The site on the transcriptional repressor NrdR poses a mixed chemical problem: a binder must cover hydrophobic patches on several helices while accommodating the charged side chains and exposed backbone around them.

The target sequence is: MHCPFCRHADTQVVDSRVSEDGATIRRRRRCPACDKRFTTYERVELALPSVVKKDGSRTEFDRRKIVASMQLALRKRPVAADAIDAAVARIEYLLLGSGEREVRSERLGELVMNELRALDTIAYVRFASVYRRFEDVSEFEDVIEEFRRASSPPKPSRKR

The starting design, a 65-residue minibinder, is: RRRRRRRRRGRFRLRVYTPDDDSDPFDLDGEYAEVEFEADDTEEEILEKMLRAMRRAMEELRRRQ

The two are predicted to dock like this:
Amino acid sequence: MHCPFCRHADTQVVDSRVSEDGATIRRRRRCPACDKRFTTYERVELALPSVVKKDGSRTEFDRRKIVASMQLALRKRPVAADAIDAAVARIEYLLLGSGEREVRSERLGELVMNELRALDTIAYVRFASVYRRFEDVSEFEDVIEEFRRASSPPKPSRKR
Amino acid sequence: RRRRRRRRRGRFRLRVYTPDDDSDPFDLDGEYAEVEFEADDTEEEILEKMLRAMRRAMEELRRRQ
Repeated sequence: MHCPFCRHADTQVVDSRVSEDGATIRRRRRCPACDKRFTTYERVELALPSVVKKDGSRTEFDRRKIVASMQLALRKRPVAADAIDAAVARIEYLLLGSGEREVRSERLGELVMNELRALDTIAYVRFASVYRRFEDVSEFEDVIEEFRRASSPPKPSRKR
Repeated sequence: RRRRRRRRRGRFRLRVYTPDDDSDPFDLDGEYAEVEFEADDTEEEILEKMLRAMRRAMEELRRRQ
């Protein structure tokens, strides 16, 4: 890191402290050329990907849109707002970990569907109508049938 | 003042796409089918009501074309 006073290229760390919340490292630095001291702060910089829509246009990632979509799907369902916030945080964590600069809205929809599947059956199917862009009612029916098989009632031994 | 729906009945919407709809799935504008359900409906009864609502909405959209 350059010295801000004399622009010497290699300043030395003489002390480091982590903040109480663990999110920031405060460092004391000394310039070996001019002997001046200064303080720097380090923190994680996180960059969520841009969202690429079906038409190829790009928008900034906006977690409020995701929250609103999930709230609509979960309206009048027995799911707490904290669960929605936690689900969005998990999606953000996955996207940040991917290191990708872009995410397609279809992929983002898939991540939301995965979270809704764990939260509430009805909300999952509601969101499928949003995400999968059904052209035929039979495709919507197939989603319901897949869920019915996965959620089978208690099993008597059935013979064919 | 804001009027509240009867608490023993619920209502929600299902998104219905037209063939020329290129909207973002997180865009809340669009065509919707209404689904009404009773407070004591089972999950299966709600799913069946959702299916019927989707069928009606898709048939209606086809007739408008």

All structures and outcomes described here are computed predictions, and none is an experimental measurement. Each step makes replacements in the parent sequence, meaning the best binder so far, and is judged against it.

Step 1 is G10F+R15G, in the binder's first strand. Gly10 grazes target Lys76, while Arg15 lies against target Val130 and hydrogen-bonds through its backbone to Ser129. The pair is predicted to be tolerated, and the parent stays. Phe10 now meets Lys76, and Gly15 gives up Val130 but keeps the backbone bond, which needs no side chain.

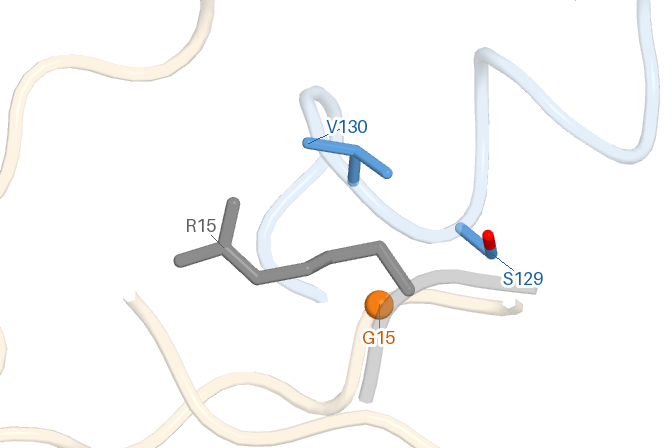
R15G beside target Ser129 and Val130, with the old side chain in gray, the new residue in orange and target residues in blue. These views use one predicted model apiece and draw its polar contacts as dashes; the text follows the consensus of the predictions, so the two can differ.

Step 2, F12M, replaces a strand residue resting on target Ile122 and Arg126. The modelled interaction is essentially unchanged, so Phe12 remains. Methionine reaches the same two residues, suggesting that an aromatic ring is dispensable here.

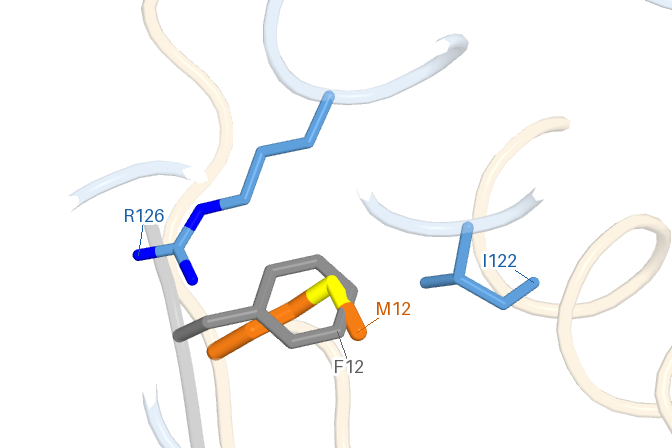
F12M with target Ile122 and Arg126.

Step 3, L28E, alters a loop leucine that brushes target Ala68, Ser69 and Leu72. It is predicted to be tolerated but is not adopted. Glutamate only skims Leu72, so the position is probably peripheral enough to accept a charge.

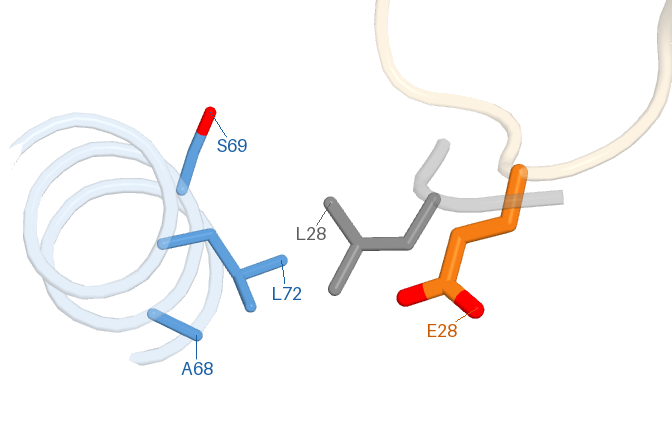
L28E near target Ala68, Ser69 and Leu72.

Step 4 is P25V, at a loop proline touching target Ser105 and Val130. This is predicted to strengthen binding and becomes the parent sequence. Valine keeps both contacts and adds target Tyr131, while binder Asp24 gains hydrogen bonds to target Ser105 and the Lys54 backbone. Removing proline's ring constraint may let the loop settle more closely.

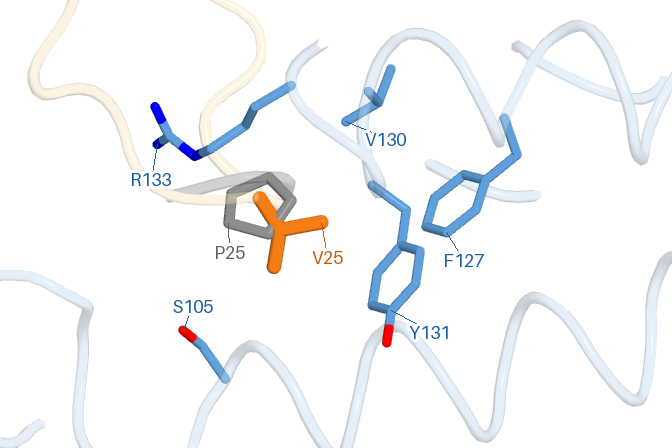
P25V among target Ser105, Val130 and Tyr131.

Step 5 is R3N+E43D. Arg3 has no stable partner, and Glu43, in the binder's helix, hydrogen-bonds to target Thr121 and touches Ile122. Predicted binding holds level, and the parent stands. The shorter Asp43 exchanges Thr121 for a salt bridge with target Arg77, possibly an even trade.

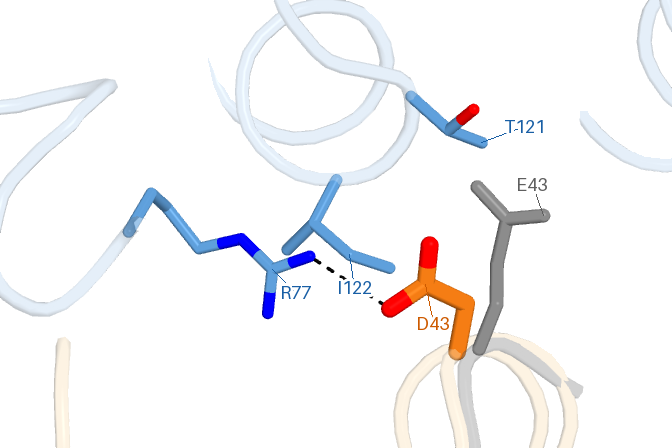
E43D with target Arg77, Thr121 and Ile122.

Step 6 combines F12M+Y17W+V25P+L47F. On the target, Phe12 contacts Ile122 and Arg126; Tyr17 contacts Arg133; Val25 meets Ser105, Val130 and Tyr131; and Leu47 covers Ile122, Val125 and Ile144. The set is predicted to be tolerated and is not kept. Met12 and Phe47 preserve their partners, Pro25 retains only Val130, and Trp17 hydrogen-bonds to the target backbone at Ser129 and Arg132. Such gains may offset the return to proline.

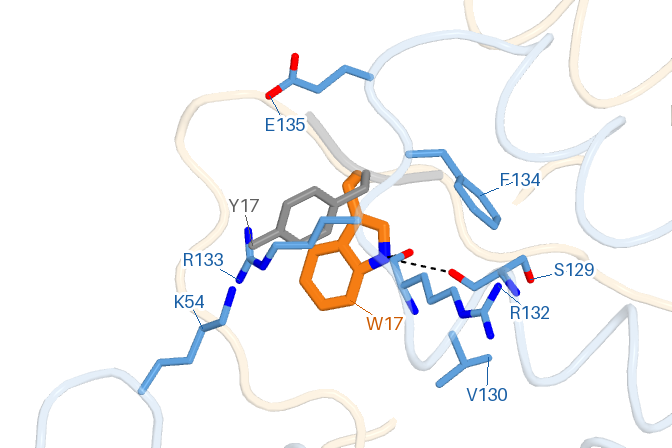
Y17W near target Ser129, Arg132 and Arg133.

Step 7 is L14F+Y17P+E45D+M58I. Leu14 touches target Arg126 and Phe140, Tyr17 bonds to target Arg133, Glu45 has no steady contact, and Met58 spans target Phe134 through Val137. The modelled interaction gets weaker, and the set is dropped. Phe14 keeps only Arg126, Pro17 loses the hydrogen bond, and the branched Ile58 reaches only Val137. Reduced coverage is a plausible cause, though no single replacement can be blamed.

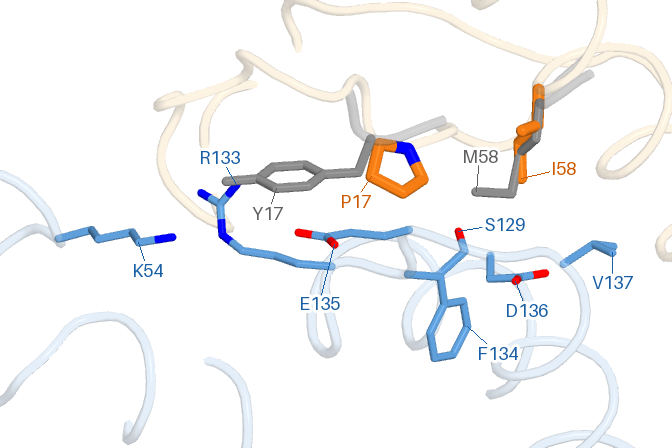
Y17P+M58I along target Arg133 through Val137.

Step 8 is V25R+L28V+E45D+L51I. In the loop, Val25 sits on target Ser105, Val130 and Tyr131, and Leu28 makes glancing contacts. In the helix, Glu45 is unengaged and Leu51 meets target Glu141 and Ile144. The combination is predicted to be damaging and is discarded. No reliable bound arrangement emerges, so contacts cannot explain it, though arginine may fit poorly in valine's partly nonpolar niche.

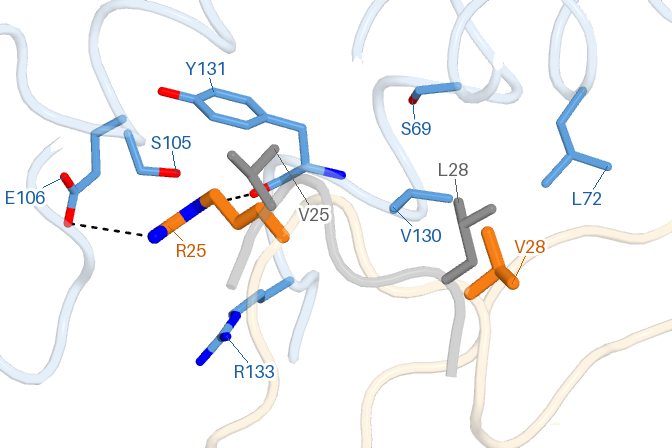
V25R+L28V with target Ser69, Leu72, Ser105, Val130 and Tyr131.

Step 9 is G10F+R15G+D29P+E43D. Gly10 and Asp29 lack steady partners, Arg15 contacts target Ser129 and Val130, and Glu43 contacts target Thr121 and Ile122. The set is predicted to be slightly advantageous, and all four replacements carry forward. Phe10 meets target Lys76, Gly15 keeps its backbone bond, Pro29 grazes Val130, and Asp43 pairs with target Arg77. Proline might steady the loop, but its contribution is not isolated.

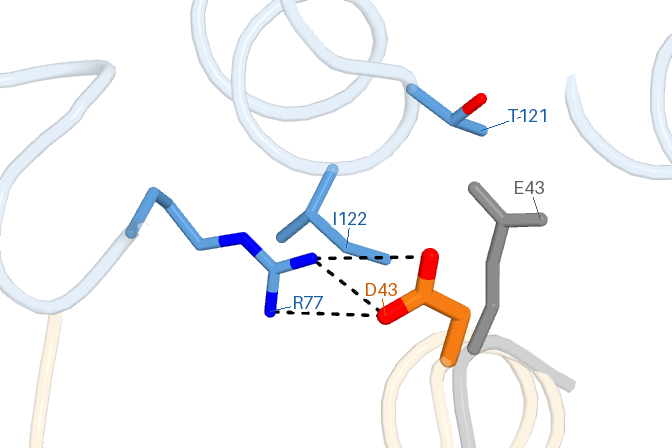
E43D beside target Arg77, Thr121 and Ile122.

Step 10, D21W+E44Q, changes a loop aspartate that skims target Arg133 and a helix glutamate salt-bridged to target Arg148. It is predicted to weaken binding, so the parent stays. Trp21 lodges against target Lys65, Ile66, Ser105 and Leu108, while Gln44 trades its salt bridge for contact with target Phe147. The binder shifts, and its Phe12 and Leu14 leave target Arg126. The bulky indole may gain its contacts at the expense of the existing fit.

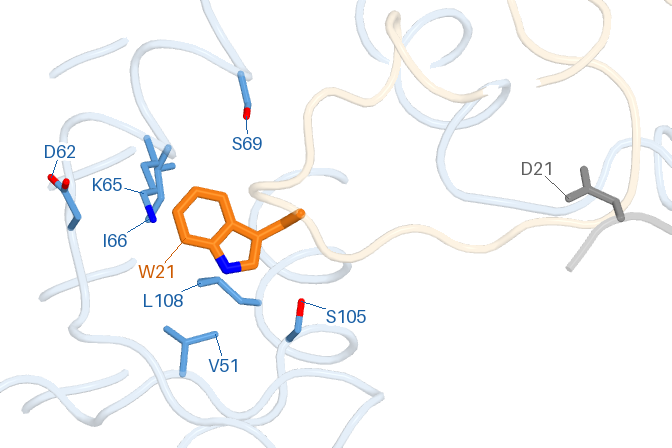
D21W near target Lys65, Ile66, Ser105 and Leu108, with the old binder overlaid on the new pose.

Step 11 is F12Y+Y17F. Phe12 rests on target Ile122 and Arg126, and Tyr17 on target Arg133 through Glu135. The modelled interaction hardly changes, and neither is retained. Tyr12 adds a hydrogen bond to the backbone of target Arg75, and Phe17 lies on target Val130 and Arg133. Neither hydroxyl appears decisive.

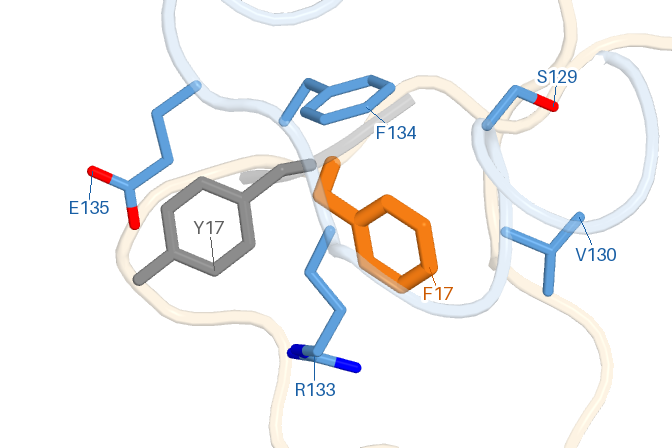
Y17F with target Val130, Arg133, Phe134 and Glu135.

Step 12 is F26Y+D43I+M50L+M58N. Phe26 nestles among target Ile66, Ser69, Leu108, Val112 and Phe127, and Asp43 pairs with target Arg77. Met50 covers target Ile122, Val125, Arg126 and Phe140, and Met58 covers target Glu135 through Val137. The set is predicted to be severely damaging and is rejected. The binder cannot be placed with confidence, leaving the cause uncertain. Burying a hydroxyl, removing a charge partner and losing methionine packing could each contribute.

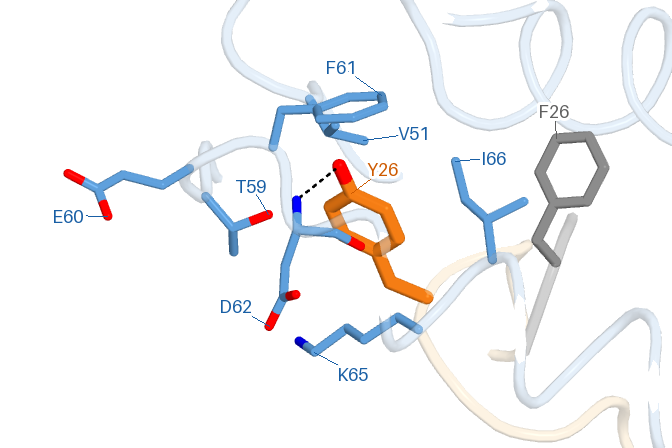
F26Y near target Phe61, Lys65 and Ile66, with the old binder overlaid on the new pose.

Step 13, Y17Q+D24E, concerns the loop. Tyr17 lies along target Arg133 through Glu135, while Asp24 touches target Lys53 and hydrogen-bonds to Ser105 and the Lys54 backbone. The modelled interaction gets much weaker, and the parent stands. There is no dependable pose to inspect, but glutamine lacks the ring's flat surface, and glutamate's extra carbon may misalign the hydrogen bonds.

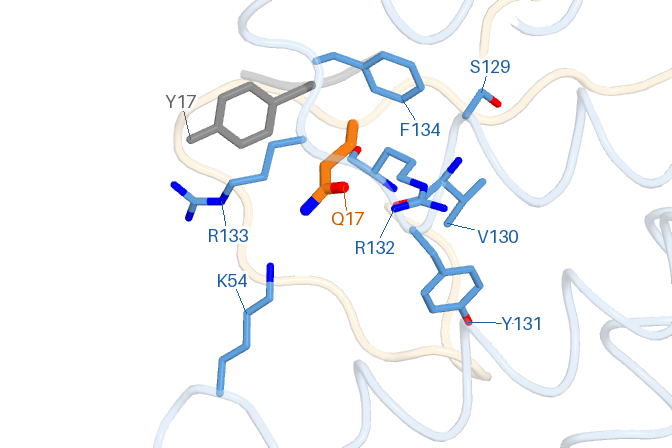
Y17Q near target Ser129 through Phe134.

Step 14 is F12M+L61V. Phe12 contacts target Ile122 and Arg126, whereas Leu61, late in the binder's helix, has no lasting contact. The pair is predicted to be advantageous and enters the parent sequence. Met12 touches only Arg126, Val61 remains unengaged, and binder Leu47 gains target Thr121. These contacts do not clearly explain the gain, and F12M alone is neutral in an earlier parent.

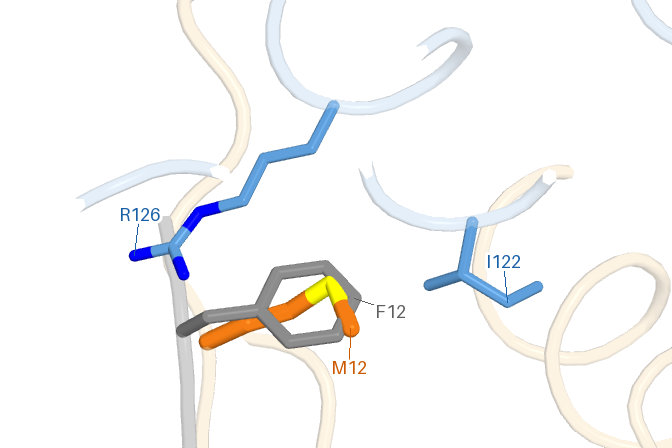
F12M beside target Ile122 and Arg126.

Step 15, E38Y, changes a second-strand residue with no steady target contact. It is predicted to be tolerated and is not carried forward. Tyrosine finds no partner either, probably because this position lies away from the interface.

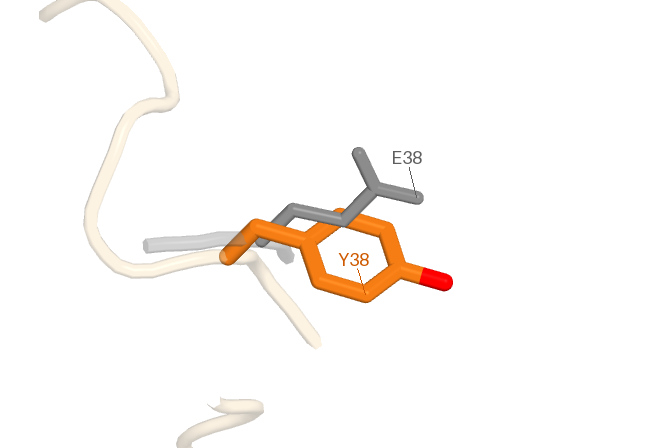
E38Y, with no target residue close enough to draw.

The best design carries G10F+F12M+R15G+P25V+D29P+E43D+L61V. Its modelled interaction is much stronger than the starting design's, although the interface is predicted with only moderate confidence.

Its sequence is: RRRRRRRRRFRMRLGVYTPDDDSDVFDLPGEYAEVEFEADDTDEEILEKMLRAMRRAMEEVRRRQ

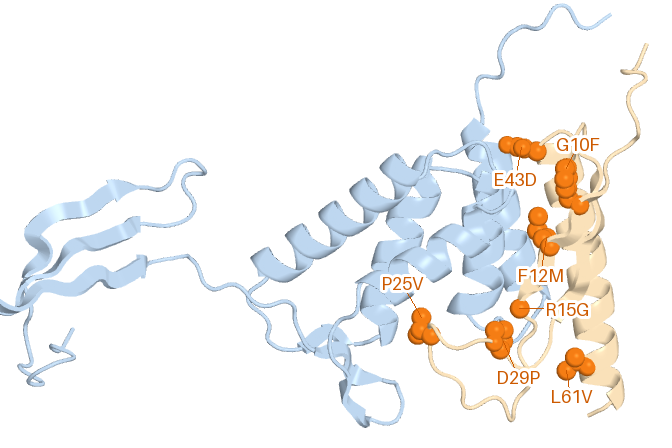
The whole final complex, with the target in pale blue, the binder in pale orange and side chains that differ from the start as orange spheres.

Against this target, the predictions favor a binder helix whose hydrophobic face (Ile46, Leu47, Met50, Leu51, Met54 and Met58) covers target Ile122, Val125, Val137, Phe140 and Ile144. Complementary charges border it: binder Asp43 with target Arg77, binder Glu44 and Glu48 with target Arg148, and binder Arg55 with target Glu141. The first strand offers backbone hydrogen bonds from positions 13 and 15 to target Arg126 and Ser129, with methionine or an aromatic residue at 12.

In the binder's loop, they favor an aromatic ring at 17, hydrogen-bonding aspartate at 24, valine at 25, and phenylalanine at 26 against target Leu108, Val112 and Phe127. What to avoid is less certain, because every predicted loss involves several replacements. The main suspects are removing the ring at 17, adding bulk at 21, lengthening Asp24, putting charge at 25 or a hydroxyl at 26, neutralizing the acids at 43 and 44, and shortening the methionines at 50 and 58.